The target was an HsdM family class I SAM-dependent methyltransferase from Escherichia coli, possibly a single domain of it.

Target sequence: TKYDFILTNPPFGKKSGWDNIHIDTHYKGPNLDYYFLEHVIDSLAVNGKAAIILPERFLYDVSKECITLKDKIFQNYNLDCILSIPSGALLPYTAVKLCILFISNPGPTDRIFFYNLNNGEKYSRTNLSLINI

Starting antibody Fv, numbered sequentially along each chain: VH: EVQLVESGGGLVQPGGSLRLSCAASGFSIDLSIIHWVRQAPGKGLEWVASIIVFNGETYYADSVKGRFTISADTSKNTAYLQMNSLRAEDTAVYYCARQDVLLPYRGFDYWGQGTLVTVSS VL: DIQMTQSPSSLSASVGDRVTITCRASQSIDNVLAWYQQKPGKAPKLLIYSASSLQSGVPSRFSGSRSGTDFTLTISSLQPEDFATYYCQQLYNISSYTFGQGTKVEIK

Computed backbone of the complex, before any changes:
């Protein structure tokens, strides 16, 4: 089934801790949240939009499986925006540094807007920080 | 045109301090990992420090931990290396280099031309 | 820390020769390795990333390969402008991005 809008905060950690969950993906690495990410983009209808919370480490993960997933996203979807969440924003629930990816169907990804939320009242980063792909 | 320009090098006595700047143009450092790499005269490349600019995470070589601090000011599109308690063995050309935060496996794709730091009496 | 052992430390070759430089990682780094060229008085220049991918603007006579933890930079037909020192670098562990010791290539 395809969806026009997806908002999700998937479980994190290793896939091996979730052996009872079947997610039909090309991603076969150890990170459970990457399975959900691929499932989310596969589930977007044409013009569909998603927001998904992930550990920030996703952004600079050099694993082969993550690189493959990033290439799929950049080539076929539009990673519209990355929102960096301040450290500790979800304590005591998690101490993991998080970001939100905003993805729309279809791509490709050309320009990505980066927003960095500061603690408190300061919105100190450019709302239009751009990554050339 | 992507460009990195280091400044702030010079002659300093042992135990002294110096602050290097790496001014970036043609791209935003927000979405970069910025590195300092040094090269002592006649020697190879030695990685010194890195900063993931958007989240502020920093990494240091053991040889400089506790003495050097890498930082960034996104409003000036500039990274810095504060060097304290300098020693003769810190004498080197200091380069800054860029790595794309989303495509980190692509290496250090842009380098500055370096700034010389000489630590001697 | 991941040690990067580069060999030879120097070599001399003639224009047109095939030149091979090797780099060994002390542990697995997948293919997350880069090669740089540095000419005297200049900053390093990226040649190869991900062990075998050629950076834009780099001549096709340069190539890279991987066998396990052994990585090779090859110059298929050495040119006068290839006189330089070459470095490998592991990019697998961000907490210690280590370089090999370098290989100086001298043109006879």
């Amino acid at each position: 089934t395809k969806y026009d809008f997806i908002l999700t905060n998937p479980p994190f950690g290793k896939k091996s801790g979730w052996d009872n969950i079947h997610i039909d993906t090309h991603y076969k690495g150890p990170n459970l949240d990457y399975y959900f990410l691929e499932h989310v983009i596969d589930s977007l209808a044409v013009n569909g939009k998603a927001a998904i919370i992930l550990p920030e480490r996703f952004l600079y993960d050099v694993s082969k499986e993550c690189i493959t997933l990033k290439d799929k996203i950049f080539q076929n979807y539009n990673l519209d925006c990355i929102l960096s969440i301040p450290s500790g924003a979800l304590l005591p629930y998690t101490a993991v540094k998080l970001c939100i990816l905003f993805i729309s169907n279809p791509g490709p990804t050309d320009r990505i807007f980066f927003y960095n939320l500061n603690n408190g009242e300061k919105y100190s980063r450019t709302n239009l920080s751009l990554i050339n792909i | 045109e992507v460009q990195l320009v280091e400044s702030g090098g010079g002659l300093v006595q042992p135990g002294g301090s110096l602050r290097l700047s790496c001014a970036a143009s043609g791209f935003s450092i927000d979405l970069s990992i910025i590195h300092w790499v040094r090269q002592a005269p006649g020697k190879g490349l030695e990685w010194v420090a890195s900063i993931i600019v958007f989240n502020g995470e920093t990494y240091y070589a053991d040889s400089v931990k506790g003495r050097f601090t890498i930082s960034a000011d996104t409003s000036k599109n500039t990274a810095y290396l504060q060097m304290n308690s300098l020693r003769a063995e810190d004498t080197a050309v200091y380069y800054c280099a860029r790595q794309d935060v989303l495509l980190p496996y692509r290496g250090f794709d842009y380098w500055g031309q370096g700034t010389l730091v000489t630590v001697s009496s | 820390d991941i040690q990067m052992t580069q060999s030879p430390s120097s070599l001399s070759a003639s224009v047109g020769d095939r030149v091979t430089i090797t780099c060994r990682a002390s542990q697995s780094i997948d293919n997350v390795l880069a090669w740089y060229q540095q000419k005297p008085g200049k900053a390093p220049k990226l040649l190869i990333y991900s062990a075998s991918s050629l950076q834009s603007g780099v001549p096709s006579r340069f190539s890279g390969s991987r066998s396990g933890t052994d990585f090779t930079l090859t110059i298929s037909s050495l040119q006068p402008e290839d006189f330089a020192t070459y470095y490998c670098q592991q990019l697998y562990n961000i907490s210690s991005y280590t370089f090999g010791q370098g290989t100086k290539v001298e043109i006879k």

All structures and binding changes described here were computed, and none was observed experimentally.

## Step 1: VH D100R and P104R

With VH D100R and P104R introduced, the predicted verdict for binding was improvement. In CDR-H3, Pro104 had rested against target Tyr60 and Val62; Arg104 kept the Val62 contact and hydrogen-bonded to the Tyr60 backbone. Asp100 had no stable partner, and Arg100 only grazed target Leu128. The pose shifted, bringing VH Asp30 against target Phe114 and VH Thr74 into a hydrogen bond with target Lys122, while VH Ile52 and Glu57 left Tyr60. Neither edit could be credited alone, and both were carried into the new incumbent.

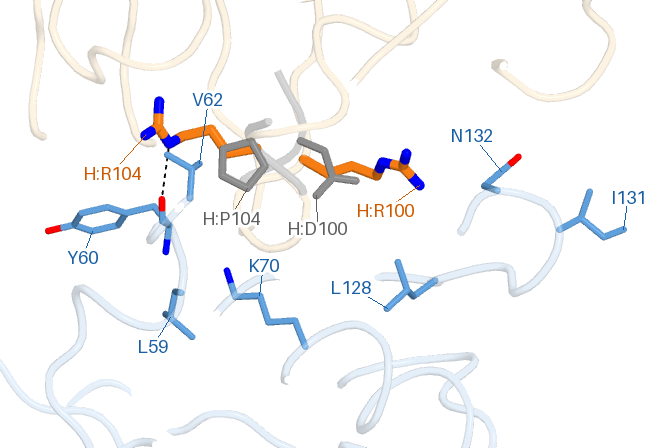
VH P104R and D100R near target Tyr60, Val62 and Leu128, with old side chains in gray, new ones in orange and target residues in blue. Throughout, dashed lines are the polar contacts of just the one model drawn; only those that persist from model to model count as bonds in the text.

## Step 2: VH L31Q and R104W

It would seem that VH L31Q with R104W left predicted affinity far lower. Leu31 in CDR-H1 had lain against target Phe114 and Thr126, where polar glutamine may have been a poor substitute. Tryptophan, for its part, lacks the flexibility of the Arg104 that had reached the target's Tyr60 backbone. The variant could not be placed reliably, so both explanations remained conjecture.

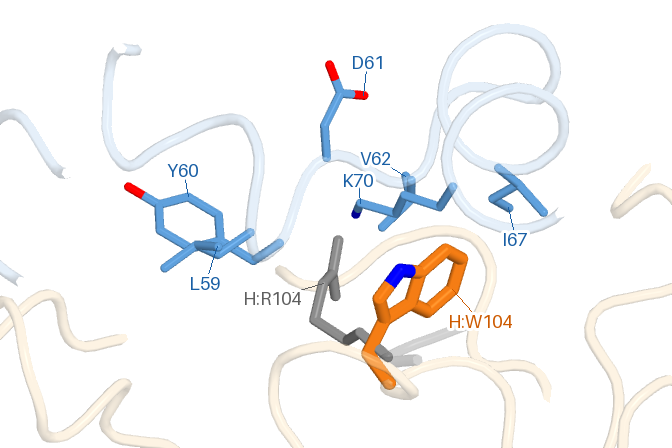
VH R104W beside target Tyr60, Val62 and Ile67.

## Step 3: VH L102N and VL S56N

VH L102N with VL S56N was evaluated for its predicted effect on binding, and the call was unfavorable. Leu102 in CDR-H3 had nestled among target Leu59, Phe74 and Ile82, with a backbone hydrogen bond to Lys70. Asn102 only brushed Leu59, and the pose moved. VL position 56, in CDR-L2, had no lasting contact either way, so a polar amide in a hydrophobic pocket was the likelier cause.

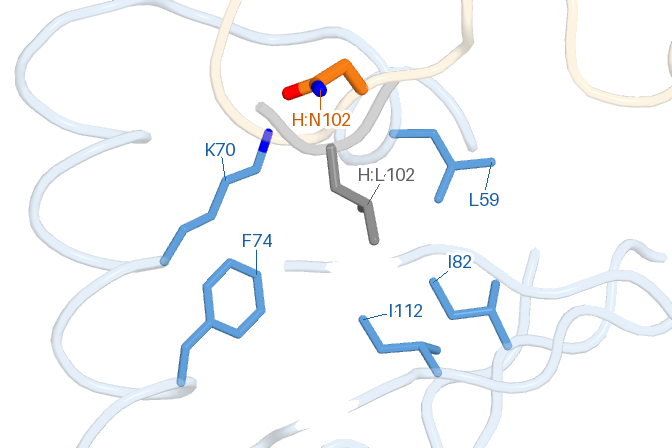
VH L102N among target Leu59, Lys70, Phe74 and Ile82.

## Step 4: VH S28V and L102H

VH S28V with L102H probably impaired binding severely, according to the prediction. Val28 in CDR-H1 lost serine's faint contact with target Ser124, Arg125 and Thr126. His102 kept only a trace of contact with target Leu59, and in the shifted pose VH Leu103 took over the Leu59 packing and the Lys70 hydrogen bond. The pocket appeared to suit an aliphatic chain better than a polar ring.

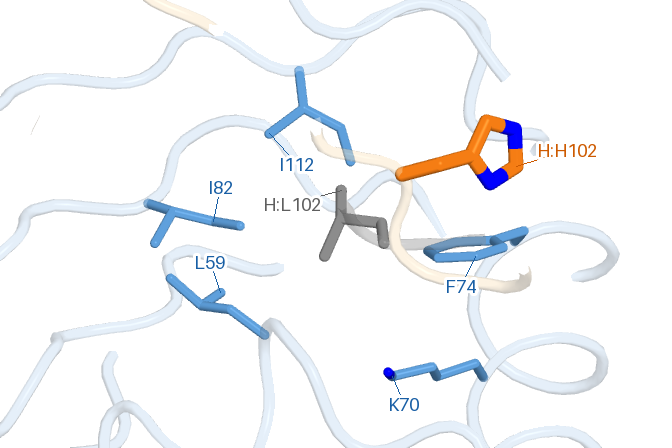
VH L102H among target Leu59, Phe74 and Ile82.

## Step 5: VH R104P and VL I94L

After VH R104P and VL I94L, the modelled antibody likely bound about as before. The restored proline traded the hydrogen bond to the target's Tyr60 backbone for packing on that residue, and VH Ile52 and Glu57 returned to it. In CDR-L3, Leu94 leaned on Tyr60 as isoleucine had. Arg104 thus looked dispensable in this combination, but the incumbent was retained.

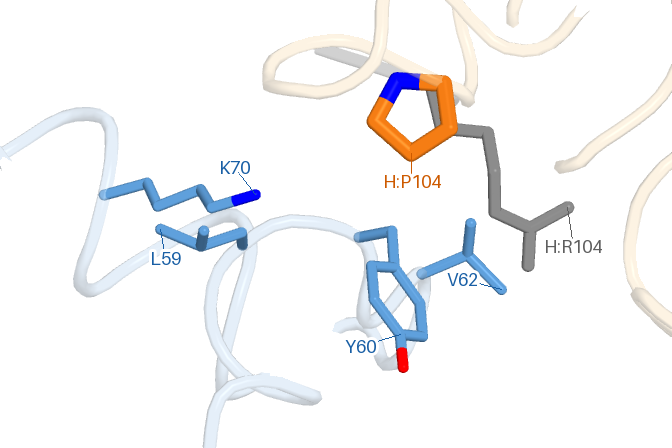
VH R104P next to target Tyr60 and Val62.

## Step 6: VH Y105R and VL Y49M

It seemed from the prediction that the variant with VH Y105R and VL Y49M bound far less strongly than the incumbent. Tyr105 in CDR-H3 had covered target Val62 and Ile67 while hydrogen-bonding to Asp71. Arg105 kept only Ile67 and formed no salt bridge with Asp71, suggesting that charge could not replace a ring tipped with a hydroxyl. VL framework position 49 had no stable target contact before or after, though an indirect effect was possible.

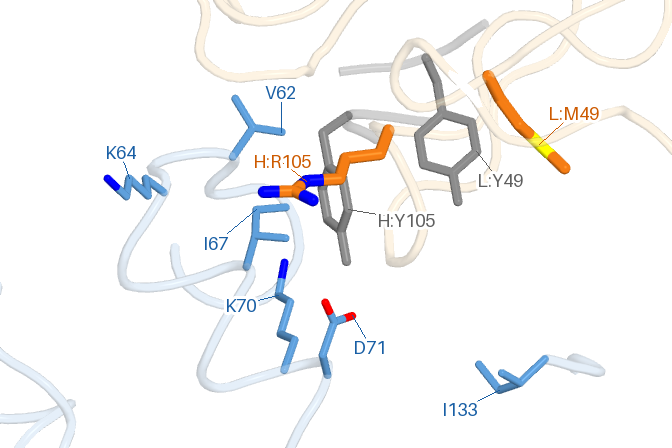
VH Y105R and VL Y49M, shown with target Val62, Ile67 and Asp71.

## Step 7: VH R106F and VL S56M

With VH R106F and VL S56M in place, the computed verdict was heavy impairment. Arg106 in CDR-H3 had only skimmed target Asp71 and Asn132, and VL Ser56 had no regular partner. Removing a positive charge near Asp71 may have mattered, but no dependable pose emerged, and such light contacts did not explain so large a drop.

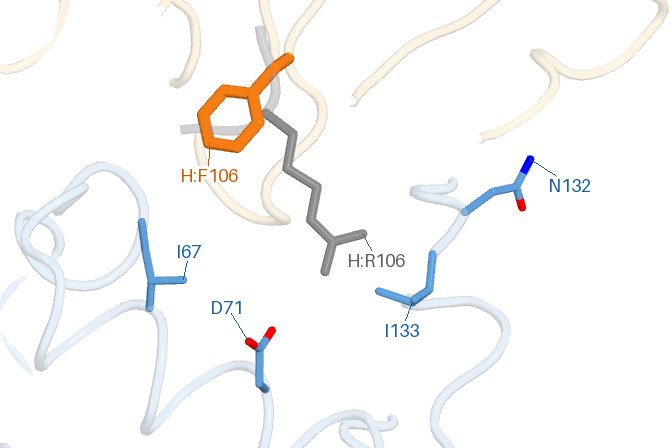
VH R106F near target Asp71 and Asn132.

## Step 8: VH S28D and R104P

VH S28D with R104P appeared to leave predicted affinity lower. Asp28 gained a hydrogen bond to target Ser129, but the pose changed: Pro104 met target Ile67 instead of Tyr60 and Val62, and VH Phe54 lost its backbone hydrogen bond to target Asn116. Proline had been tolerated in step 5, which cast suspicion on Asp28 without isolating it.

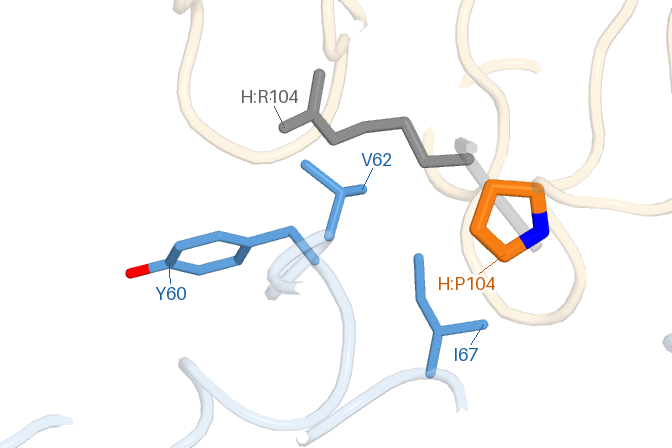
VH R104P with target Tyr60, Val62 and Ile67.

## Step 9: VH L31S and VL V32Y

The predicted call on VH L31S with VL V32Y was strongly unfavorable. Ser31 gave up leucine's contacts with target Phe114 and Thr126 and met Ile131 instead. In CDR-L1, Val32 had sat against target Val62; the larger Tyr32 hydrogen-bonded to that residue's backbone and reached Ile67. The pose shifted, and VH Asp30 also left Phe114. As in step 2, losing hydrophobic cover over Phe114 may have been costly, although the tyrosine's bulk could also have displaced the antibody.

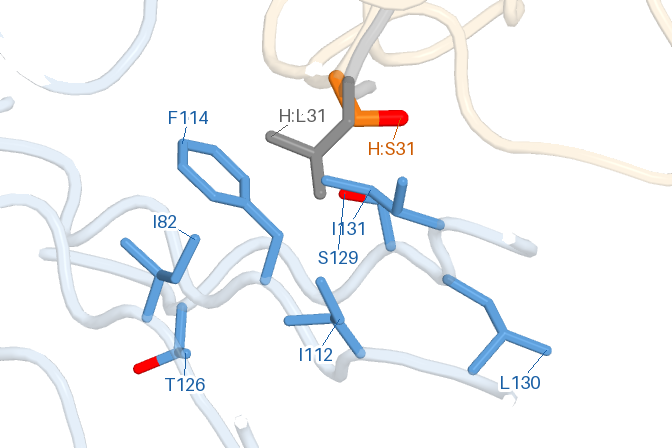
VH L31S near target Phe114, Thr126 and Ile131.

## Step 10: VH D30Y and VL S56G

VH D30Y with VL S56G probably weakened modelled binding. Asp30 in CDR-H1 had touched target Phe114 and hydrogen-bonded to Ser124. Tyr30 kept Phe114 and bonded to Asn116, but in the altered pose VH Phe54 lost both of those partners. VL Gly56, like serine, stayed clear of the target. The new ring seemed to compete with Phe54 for the same surface.

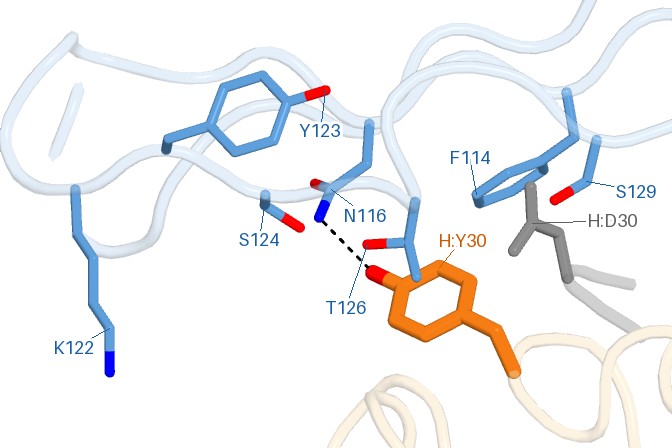
VH D30Y beside target Phe114, Asn116 and Ser124.

## Step 11: VH F54I and R106L

After VH F54I and R106L, the antibody was predicted to bind much more loosely. Phe54 in CDR-H2 had spanned target Glu56, Leu59 and Phe114. In a shifted pose, Ile54 kept Glu56 and Phe114 and added Ser84, but lost Leu59 and the backbone hydrogen bond to Asn116. Leu106 lost arginine's slight contact with target Asp71 and Asn132. Isoleucine may have been too small to bridge helix and strand, though removing Arg106 had also accompanied the large drop in step 7.

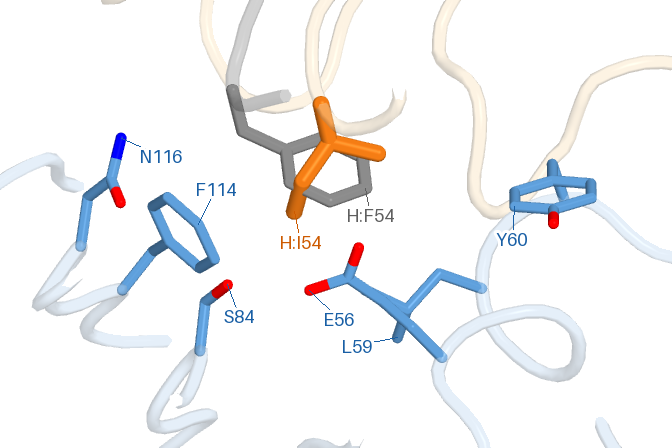
VH F54I among target Glu56, Leu59, Phe114 and Asn116.

## Step 12: VH L102F and VL Y49L

The variant with VH L102F and VL Y49L seemed, by computation, to bind far less strongly than the incumbent. Its position on the target was uncertain. Phenylalanine preserved hydrophobicity but may have been too bulky for the space Leu102 had filled among target Leu59, Phe74 and Ile82. VL Tyr49 had no stable target contact, yet both variants that replaced it fared badly, so it could not be excluded as a cause.

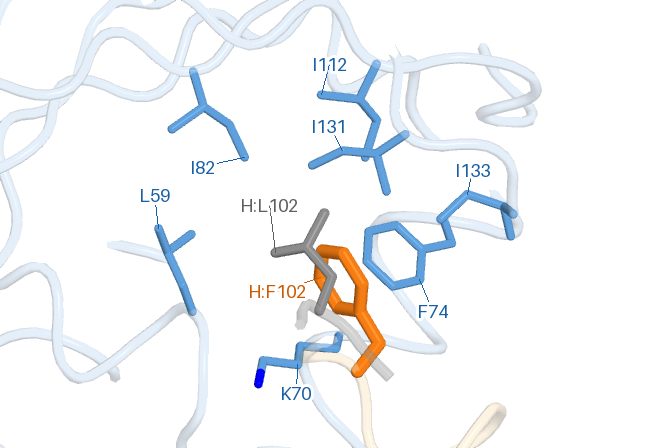
VH L102F among target Leu59, Phe74, Ile82 and Ile112.

## Step 13: VL S56L and Y92L

With VL S56L and Y92L introduced, the predicted verdict was essentially no change. Position 56 remained without a partner, and Leu92 in CDR-L3 grazed target Val62 much as tyrosine had. Elsewhere, VH Leu103 gained target Ile133, while VH Thr74 lost target Lys122 and VH Val101 lost target Leu59. Both edited positions looked peripheral, and the incumbent stayed.

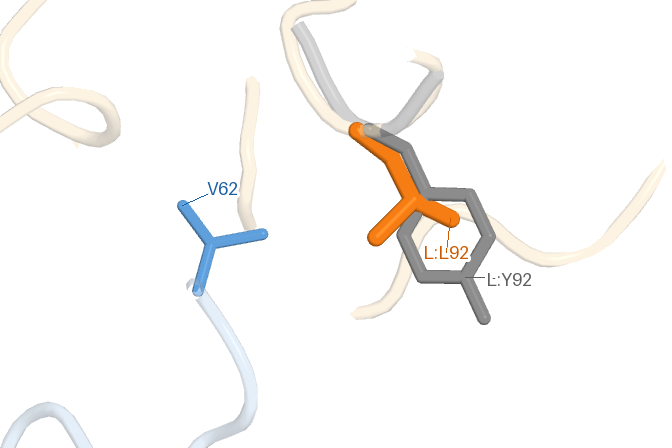
VL Y92L near target Val62.

## Step 14: VH V53I and VL Y92P

It would seem that VH V53I with VL Y92P left predicted affinity higher. Neither valine nor isoleucine at position 53 in CDR-H2 engaged the target steadily, and Pro92 only brushed target Val62, like the tyrosine before it. The contacts did not explain the gain. Isoleucine might have supported the loop bearing VH Phe54, or proline might have stiffened CDR-L3. Both edits entered the new incumbent.

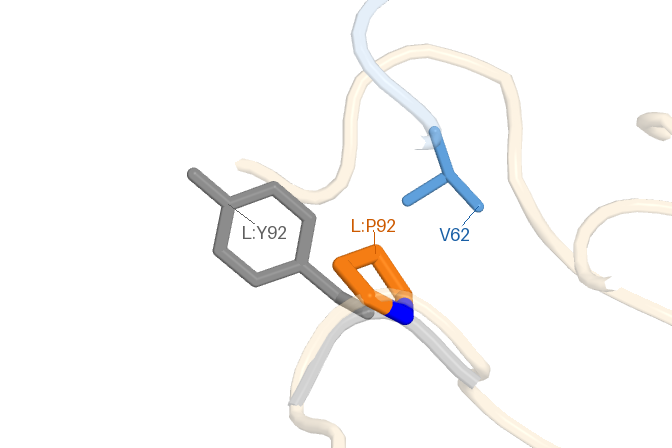
VL Y92P near target Val62.

## Step 15: VH S28G and L102I

VH S28G with L102I was evaluated, and the predicted call was neutral. Ser28 had skimmed target Ser129, and Gly28 added only light contact with Leu130 and Ile131. Ile102 kept the backbone hydrogen bond to target Lys70 and the packing on Phe74, exchanging Leu59 and Ile82 for Lys70 and Ile112. An aliphatic chain of the same size apparently still fitted the pocket. The incumbent was kept.

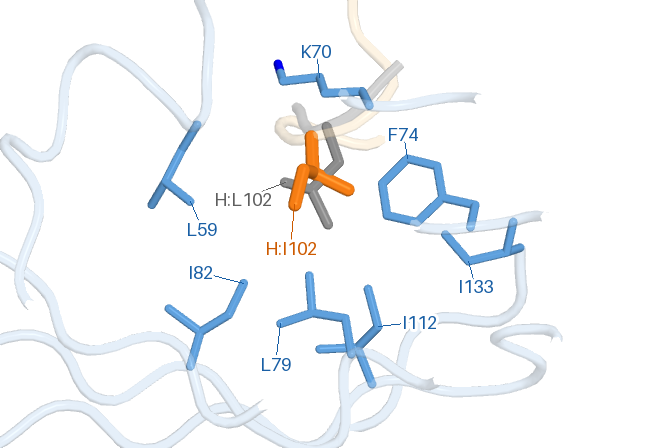
VH L102I among target Lys70, Phe74 and Ile112.

## The resulting design

The best design came from step 14 and carried VH V53I, D100R and P104R with VL Y92P. It was predicted to bind far better than the starting antibody, with a confidently modelled interface.

Final sequence: VH: EVQLVESGGGLVQPGGSLRLSCAASGFSIDLSIIHWVRQAPGKGLEWVASIIIFNGETYYADSVKGRFTISADTSKNTAYLQMNSLRAEDTAVYYCARQRVLLRYRGFDYWGQGTLVTVSS VL: DIQMTQSPSSLSASVGDRVTITCRASQSIDNVLAWYQQKPGKAPKLLIYSASSLQSGVPSRFSGSRSGTDFTLTISSLQPEDFATYYCQQLPNISSYTFGQGTKVEIK

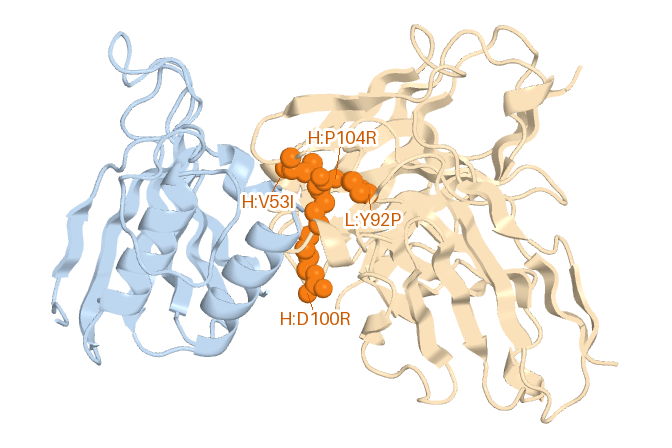
The whole final complex, with the target in pale blue, the antibody in pale orange and side chains that differ from the start as orange spheres.

## What the predictions favored

Because edits came in pairs, these preferences were inferred. The clearest was for leucine or isoleucine at VH 102, in the hydrophobic pocket around target Phe74, with a backbone hydrogen bond to Lys70. Variants with asparagine, histidine or phenylalanine there all fared worse.

Around target Phe114, the predictions favored aromatic VH Phe54, hydrophobic VH Leu31 and compact VH Asp30. Target Val62, Ile67 and Asp71 suited VH Tyr105, while VH Arg106 formed a salt bridge with Asp71 in the final complex. Target Tyr60 took nonpolar contacts from VH Val101 and VL Ile94, where leucine also served, and a hydrogen bond to its backbone from VH Arg104, for which proline could stand in one combination.

VL positions 56 and 92 appeared to have room for variation. The predictions argued against polar residues at VH 31, a large ring at VH 30, and replacing VH Phe54, Tyr105 or Arg106, and they suggested caution with VL Tyr49. New hydrogen bonds at the edge did not compensate when established contacts were displaced.